# A nanobody against a gamma-glutamylcyclotransferase family protein

The target is a gamma-glutamylcyclotransferase family protein from Rhabditida, possibly one domain of it.

Target sequence: MENNIYVFVYGTLKKNEPNNHVISDTKTGCHEFISSAKTIPKYTLVVGTKFNIPFCLEIKNKGNQIVGEVYKIDSKKLEVLDELEGYPKFYTRKLIDVICEDGNILKAWIYLLPKYGDEFLKEVSEEMICYSSKGSHGREYVTRSQREERDRNYRLRENPLYYVGLGQDV

Starting nanobody, numbered sequentially like the target: QVQLVESGGGLVQAGGSLRLSCAASGSINSDFAMGWYRQAPGKERELVAAIILASSDTYYADSVKGRFTISRDNAKNTVYLQMNSLKPEDTAVYYCAAKNLVKRRDYWGQGTQVTVSS

Co-folded model of the target and the binder:
Amino acid sequence: MENNIYVFVYGTLKKNEPNNHVISDTKTGCHEFISSAKTIPKYTLVVGTKFNIPFCLEIKNKGNQIVGEVYKIDSKKLEVLDELEGYPKFYTRKLIDVICEDGNILKAWIYLLPKYGDEFLKEVSEEMICYSSKGSHGREYVTRSQREERDRNYRLRENPLYYVGLGQDV
Amino acid sequence: QVQLVESGGGLVQAGGSLRLSCAASGSINSDFAMGWYRQAPGKERELVAAIILASSDTYYADSVKGRFTISRDNAKNTVYLQMNSLKPEDTAVYYCAAKNLVKRRDYWGQGTQVTVSS
């Protein structure tokens, strides 16, 4: 096989998190759980917005190696994830080195929030190394179905205080 | 064509220090990660520390954080593992590895024994 596509997920797409079904849905492509893993590069992982969405931020000379999961996926699933994340308009993705539980090092895609303002940075949770929707940060993820109707249509580019897209599931 | 030669292993008392060296010959470039794995009797080989040559980013297993430091000498294609505050649990054969992350090829040294006595 020459189409080994790996994705590193750190937020709601993880096993036992609210959006895992997006990656596991066999109608929208193939997936295989490979391992729990850590990023070798450092990121600032926070929860932000009124929907308590987890984000990895790339802040020079800051951050931690993030705990998450690696999945092997096909190109169809990658397209599904790109659509979900609003790539390339809202999120970017980067091919990075991750370390698996068995010591293997893989290149895997990670979705990163490329643009944010100072007001967003003041609003976010404390940094964390490993995300859980019900974690100690006290900011449980608000699923799209739980959002009020007016909030479902909220668009990032129409509100400069929210550079993070409404309804994006990471 | 990558060959790896480890040196610096030996017997040391608990609390002591050792420095392992791994000299690489052949086609080493920025596509590689280099690092140290160890295997104790009856256990699986585990990653101890790694360095990504392109970025100099490092990784450490939780059991060695704060005690071990991986470093490299760019001029000599040599990677070092400084092991401080050694414990009997660190006793193992330590293997140097060079992993081409682009071509997905791994190269291994022959291993060097580290024995930490009480």
């Amino acid at each position: 096989m020459e189409n080994n596509i790996y994705v590193f997920v750190y937020g709601t797409l993880k096993k036992n998190e609210p959006n895992n079904h997006v990656i596991s849905d066999t109608k929208t492509g193939c997936h295989e759980f490979i391992s729990s893993a850590k990023t070798i590069p450092k990121y600032t992982l926070v929860v932000g917005t009124k929907f308590n969405i987890p984000f990895c931020l790339e802040i020079k000379n800051k951050g931690n190696q993030i705990v998450g999961e690696v999945y092997k996926i096909d190109s169809k699933k990658l397209e599904v994830l790109d659509e979900l994340e609003g790539y390339p308009k809202f999120y970017t993705r980067k091919l990075i080195d991750v370390i698996c539980e068995d010591g293997n090092i893989l290149k895997a895609w990670i979705y990163l929030l490329p643009k944010y303002g100072d007001e967003f940075l003041k609003e976010v949770s404390e940094e964390m190394i490993c995300y859980s929707s019900k974690g100690s940060h006290g900011r449980e993820y608000v699923t799209r179905s739980q959002r009020e109707e007016r909030d479902r249509n909220y668009r990032l580019r129409e509100n400069p205080l929210y550079y993070v897209g409404l309804g994006q599931d990471v | 064509q990558v060959q790896l030669v480890e040196s610096g292993g030996g017997l040391v008392q608990a609390g002591g220090s050792l420095r392992l060296s791994c000299a690489a010959s052949g086609s080493i470039n920025s596509d590689f990660a280099m690092g140290w794995y160890r295997q104790a009797p009856g256990k699986e080989r585990e990653l101890v520390a790694a360095i990504i040559l392109a970025s100099s980013d490092t990784y450490y297993a939780d059991s060695v954080k704060g005690r071990f430091t991986i470093s490299r000498d760019n001029a000599k294609n040599t990677v070092y593992l400084q092991m401080n505050s050694l414990k009997p649990e660190d006793t193992a054969v330590y293997y140097c590895a060079a992993k081409n992350l682009v071509k997905r090829r791994d190269y291994w040294g022959q291993g060097t024994q580290v024995t930490v006595s009480s």

All structures and binding effects here are computed, not measured.

## CDR2 and the target's Ile40 loop

The first mutant has arginine in place of the binder's Asp57, in CDR2. The model suggests that this leaves affinity for the target far lower than before. The aspartate only grazes the target's Ile40 and Pro41, and with arginine no reliable binding pose emerges. Greater bulk and a reversed charge are both possible causes.

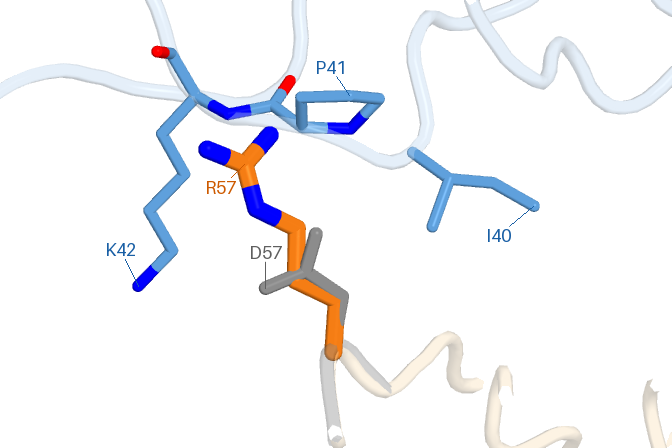
Arginine (orange) in place of the binder's Asp57 (gray), overlaid on the earlier pose near the target's Ile40, Pro41 and Lys42 (blue). These views use one predicted model apiece and draw its polar contacts as dashes; the discussion ignores those that don't recur across predictions.

Per the model, threonine in place of the same Asp57 probably impairs recognition of the target severely. Again the complex cannot be placed with confidence. Threonine is small and neutral, so bulk or positive charge cannot account for both results. Something about aspartate itself seems to matter, though its faint contacts do not reveal what.

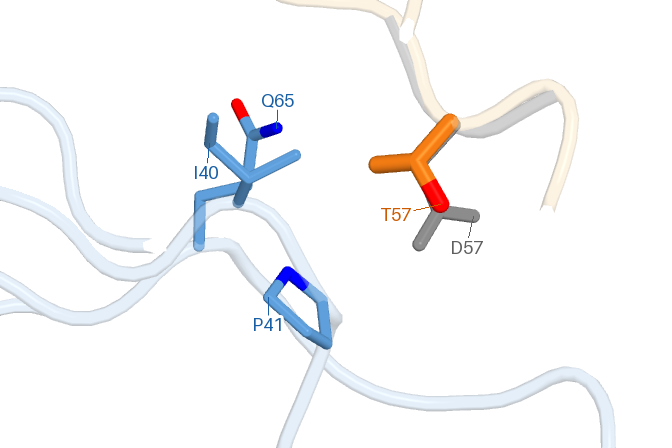
Threonine in place of Asp57, overlaid on the earlier pose near the target's Ile40, Pro41 and Gln65.

Threonine in place of Tyr59 in CDR2, together with glycine in place of Lys99 in CDR3, leaves the binder's predicted hold much looser. The tyrosine had rested against the target's Ile99 and the lysine had brushed the target's Asn104, but now there is no dependable pose. Neither substitution can be blamed individually, and the starting nanobody remains the best design so far.

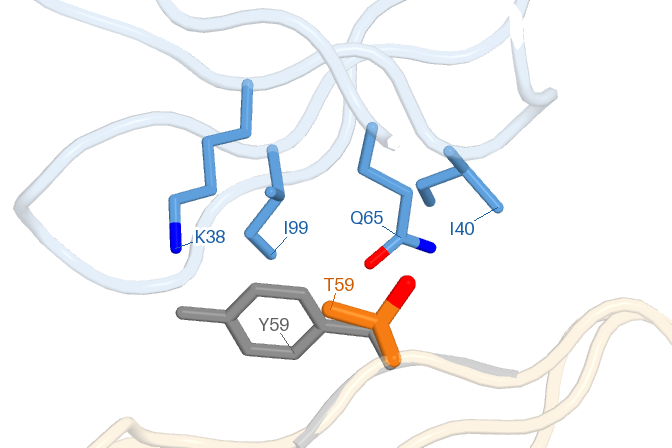
Threonine in place of Tyr59, overlaid on the earlier pose near the target's Lys38, Ile40, Gln65 and Ile99.

## CDR3 and the target's Ile105 strand

With glutamine in place of Arg104 in CDR3, the model suggests higher affinity than before. The arginine hardly reaches the target's Leu106, whereas glutamine hydrogen-bonds to the backbone of the target's Ile105. The binder's Lys99 also gains a hydrogen bond to the target's Asn104 and packs against Ile105. An amide can both donate and accept hydrogen bonds, which plausibly suits the exposed backbone of a strand. This mutant becomes the best design so far.

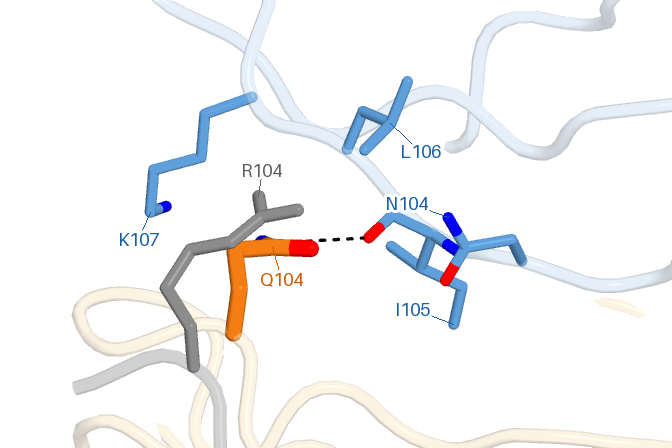
Glutamine in place of Arg104, beside the target's Asn104, Ile105, Leu106 and Lys107.

Combining methionine in place of Asp57 with isoleucine in place of Lys99 probably impairs recognition greatly, per the model. No trustworthy pose remains. Isoleucine cannot supply the lysine's hydrogen bond to the target's Asn104, but replacing Asp57 has already been damaging alone, so either substitution could be responsible.

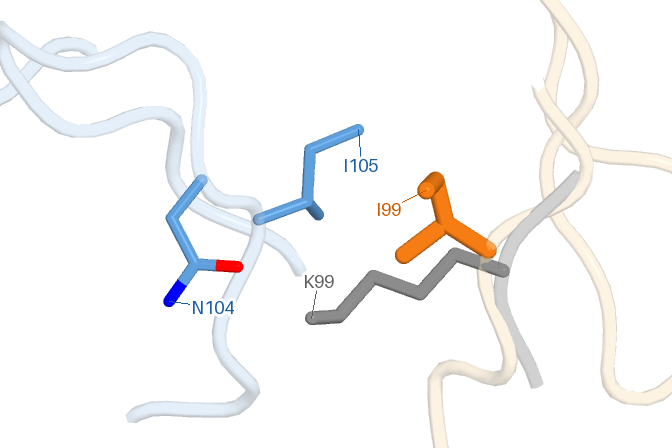
Isoleucine in place of Lys99, overlaid on the earlier pose near the target's Asn104 and Ile105.

## The target's Ile99 and Ile105 patches

Alanine in place of Tyr59 leaves the computed hold on the target about as it was. Even this methyl group packs against the target's Ile99, so the ring appears dispensable. Meanwhile the binder's Lys99 trades its packing on the target's Ile105 for a hydrogen bond to that residue's backbone, and the binder's Gln104 loses its own bond there. The best design so far keeps tyrosine.

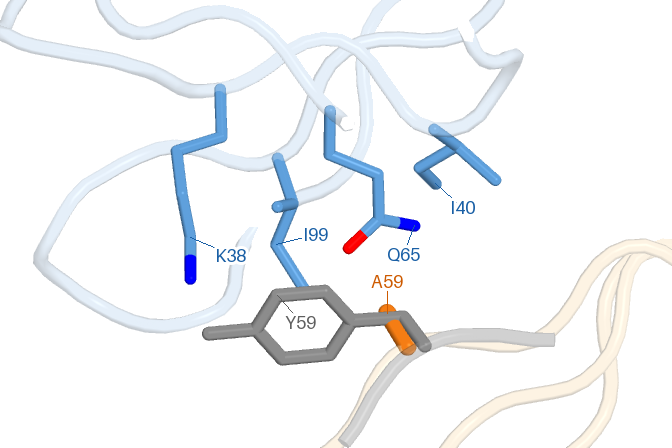
Alanine in place of Tyr59, facing the target's Lys38, Ile40, Gln65 and Ile99.

The model suggests that arginine in place of the binder's Lys99 lowers affinity sharply. Lysine bonds to the target's Asn104 and lies against its Ile105. Arginine instead bonds to the Ile105 backbone, and the binder's Gln104 loses that partner. Since the charge is unchanged, the broad guanidinium group may simply fit less well than lysine's slender tip. The alanine mutant tolerates a partly similar rearrangement, so the lost Gln104 bond is unlikely to be the whole explanation.

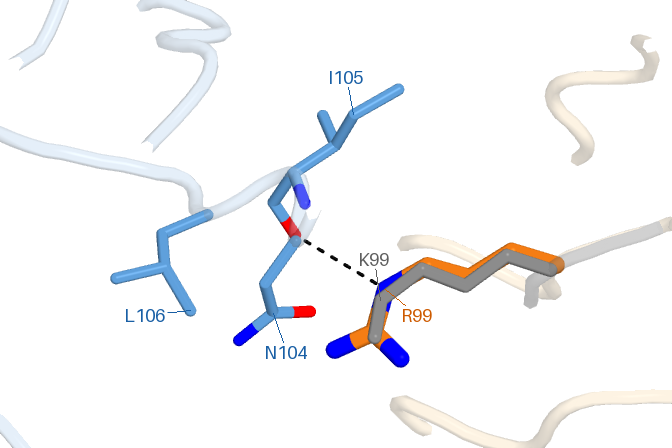
Arginine in place of Lys99, beside the target's Asn104, Ile105 and Leu106.

Per the model, isoleucine in place of Gln104 probably does serious harm to recognition. A hydrocarbon side chain cannot reproduce glutamine's hydrogen bond to the backbone of the target's Ile105, and no convincing pose is found. Of arginine, glutamine and isoleucine, this position seems to prefer the neutral polar option.

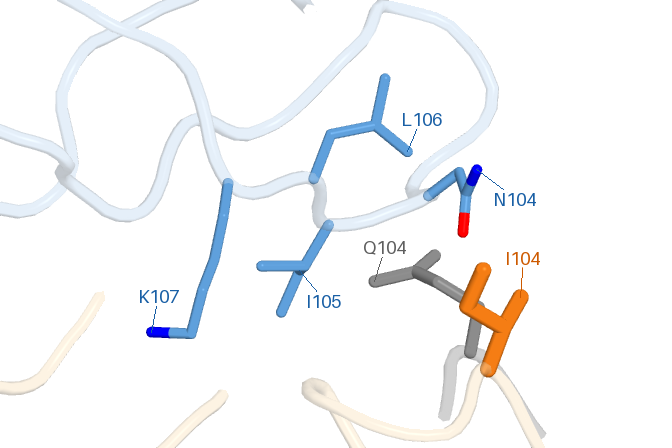
Isoleucine in place of Gln104, overlaid on the earlier pose near the target's Asn104, Ile105, Leu106 and Lys107.

Glutamate in place of Ile52 and methionine in place of Asp57, both in CDR2, leave the predicted hold far looser than in the best design so far. The isoleucine had packed against the target's Ile40 and Asp97, and the mutant has no reliable pose. A carboxylate between a hydrophobic residue and another acid is likely to be unfavorable, but the loss of Asp57 could suffice to explain the result.

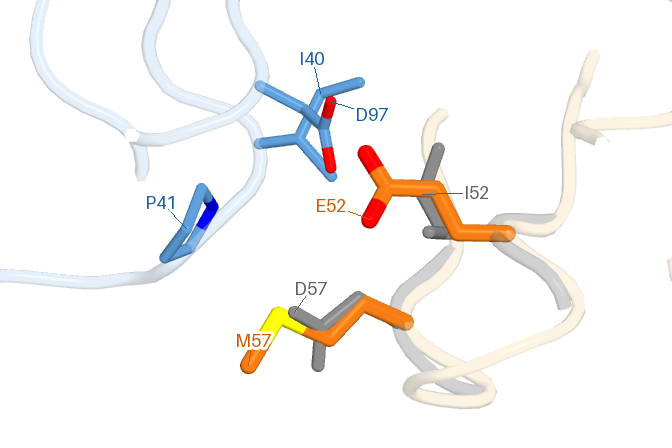
Glutamate in place of Ile52 and methionine in place of Asp57, overlaid on the earlier pose near the target's Ile40, Pro41 and Asp97.

For methionine in place of Tyr59, the model suggests lower affinity than before. The flexible chain keeps the contact with the target's Ile99 and also reaches its Ile40. However, the binder's framework residue Leu47 comes away from the target's Gly103, and the binder's Lys99 stops packing against the target's Ile105. A local gain may thus be paid for by a poorer fit elsewhere.

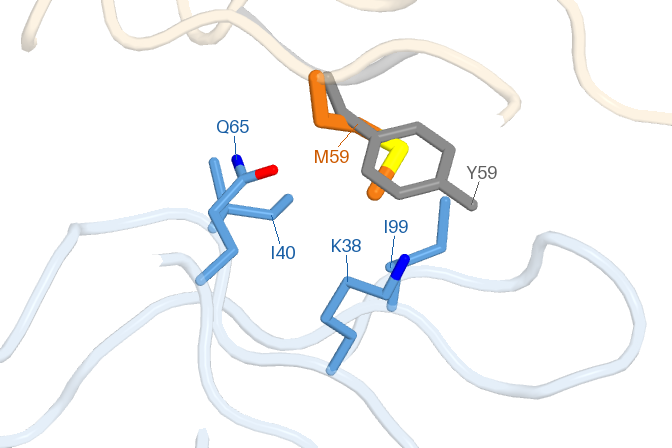
Methionine in place of Tyr59, facing the target's Lys38, Ile40, Gln65 and Ile99.

Per the model, valine in place of Leu101 in CDR3 probably enhances recognition. Leucine packs only against the target's Ile105, while the shorter valine also meets Leu106 and Lys107. The binder's Gln104 adds a hydrogen bond to the target's Asn104. A compact side chain presumably lets the loop settle closer to the strand. Valine is carried forward with Gln104.

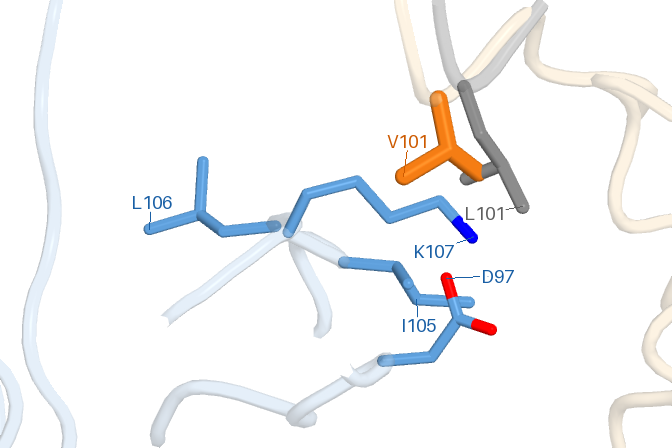
Valine in place of Leu101, beside the target's Asp97, Ile105, Leu106 and Lys107.

Valine in place of Ala50 and phenylalanine in place of Tyr59, both in CDR2, make the predicted hold tighter than in the best design so far. Alanine scarcely reaches the target's Ile105, but valine packs against it. Phenylalanine, lacking tyrosine's hydroxyl, keeps the contact with the target's Ile99 and adds Lys38 and Gln65. The binder's Lys65 no longer sits close to the like-charged Lys38, although its Leu47 leaves the target's Gly103. Fuller nonpolar packing is a likely reason for the gain, but the credit cannot be divided. Both substitutions are kept.

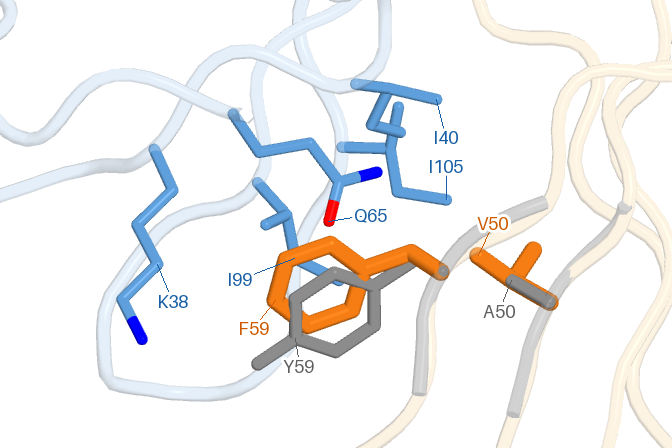
Valine in place of Ala50 and phenylalanine in place of Tyr59, with the target's Lys38, Ile40, Gln65, Ile99 and Ile105.

The model suggests that leucine in place of Phe59, paired with asparagine in place of Lys99, reduces affinity. Leucine retains the ring's partners and adds the target's Ile40. Asparagine, shorter than lysine, loses the bond to the target's Asn104 and only skims its Ile105, from which the binder's Val50 also withdraws. The lost contacts cluster around that strand, though either substitution might cause the decline.

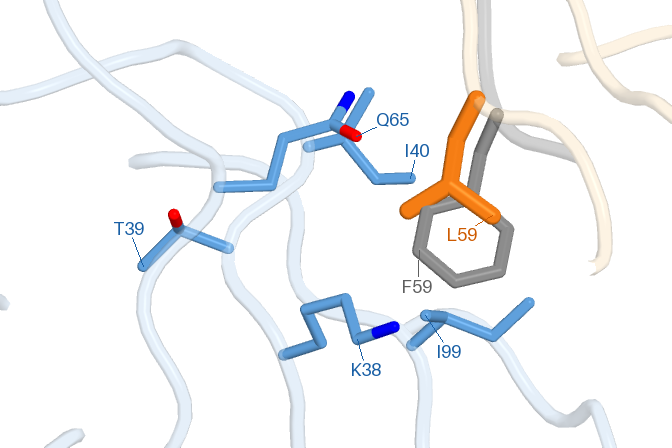
Leucine in place of Phe59, facing the target's Lys38, Thr39, Ile40, Gln65 and Ile99.

Lysine in place of Val101 probably leaves recognition intact, per the model. It still packs against the target's Ile105 and Lys107, gives up Leu106, and reaches Asp97 to form a salt bridge. It also brings positive charge near Lys107, and the binder's Lys99 loses its contacts with the target's Asn104 and Ile105. Gains and losses appear to cancel, and valine stays.

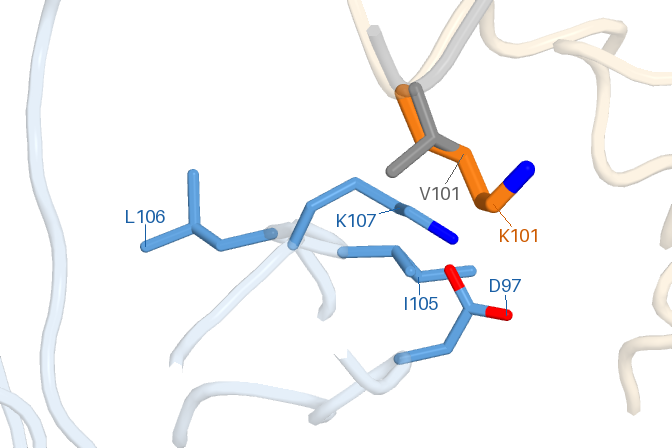
Lysine in place of Val101, beside the target's Asp97, Ile105, Leu106 and Lys107.

Glycine in place of Phe59 loosens the computed hold greatly. Packing against the target's Lys38 and Ile99 disappears, leaving a faint touch on Gln65, and the binder's Lys65 is again near the positive Lys38. Alanine was tolerated here in an earlier design, which suggests that some side chain is needed, either to cover the target's Ile99 or to restrain the binder's backbone.

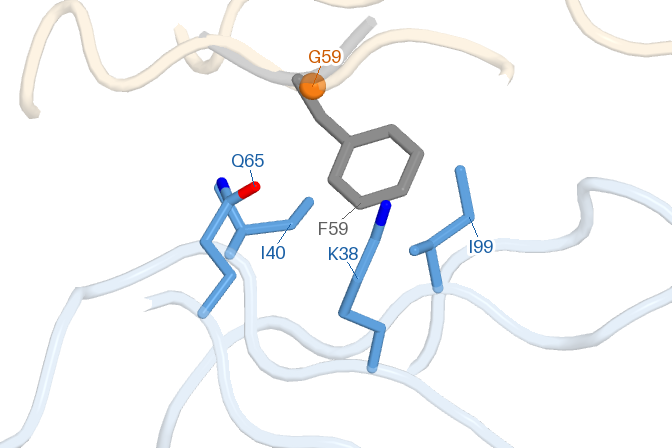
Glycine in place of Phe59, facing the target's Lys38, Ile40, Gln65 and Ile99.

## CDR3 positions 103 and 105

With arginine in place of the binder's Lys103 and methionine in place of its Arg105, the model suggests that affinity stays about where it was. Neither position makes a lasting contact with the target before or after, which probably explains the indifference. The pair is not retained.

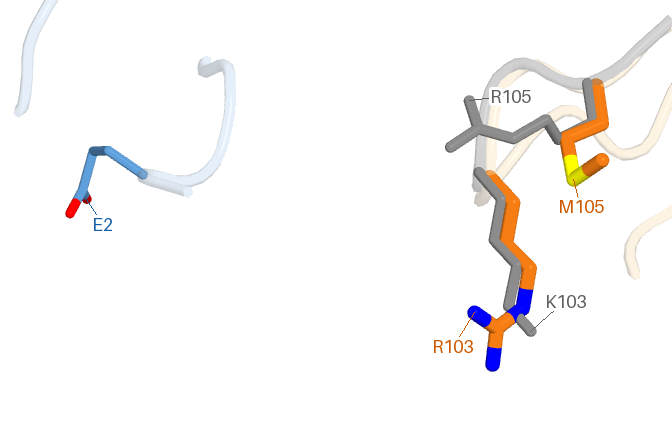
Arginine in place of Lys103 and methionine in place of Arg105, shown with the target's Glu2.

Per the model, glutamine in place of Arg105 probably leaves recognition essentially unchanged. Like arginine, it finds no consistent partner on the target, so the positive charge here seems to contribute little. The best design so far keeps arginine.

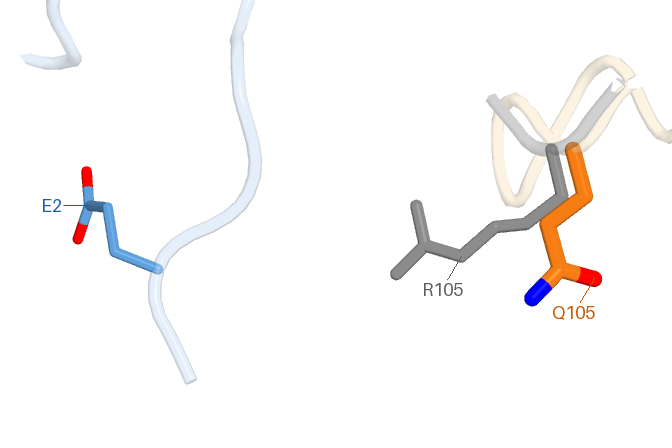
Glutamine in place of Arg105, shown with the target's Glu2.

## What the target wants from a binder

The best design overall carries Val50, Phe59, Val101 and Gln104. It is predicted to bind far better than the starting nanobody, and its interface is modelled with confidence.

Final sequence: QVQLVESGGGLVQAGGSLRLSCAASGSINSDFAMGWYRQAPGKERELVAVIILASSDTFYADSVKGRFTISRDNAKNTVYLQMNSLKPEDTAVYYCAAKNVVKQRDYWGQGTQVTVSS

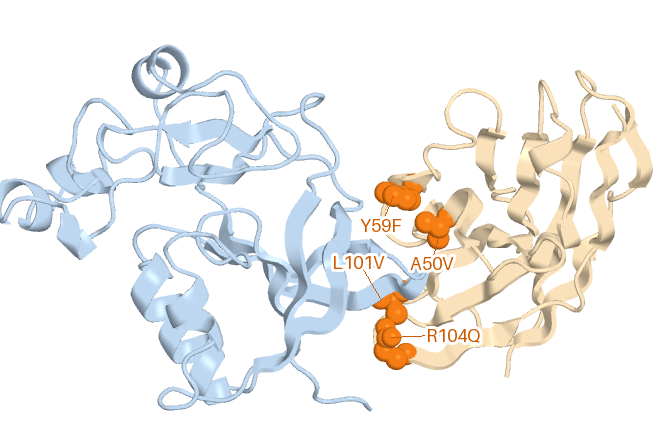
The final complex, with the target pale blue, the binder pale orange and the side chains that differ from the start as orange spheres.

The predictions favor compact nonpolar side chains around the target's Ile105, supplied by the binder's Val50 and Val101. They also favor hydrogen bonds to that strand, from a lysine at binder position 99 and a neutral amide at 104. The target's Ile99 is covered by the binder's Leu47 and Phe59, the latter favored in combination with Val50.

Other contacts persist from the start. The binder's Tyr37 bonds to the backbone of the target's Gly103, its Ile52 packs against Ile40 and Asp97, its Thr58 makes a backbone hydrogen bond with Gln65, and its Asp62 forms a salt bridge with Lys38.

The predictions argue against replacing the binder's Asp57, despite its slight contacts, and against glycine or methionine at 59, arginine at 99 and isoleucine at 104. Binder positions 103 and 105 tolerate the substitutions tried, with no predicted gain.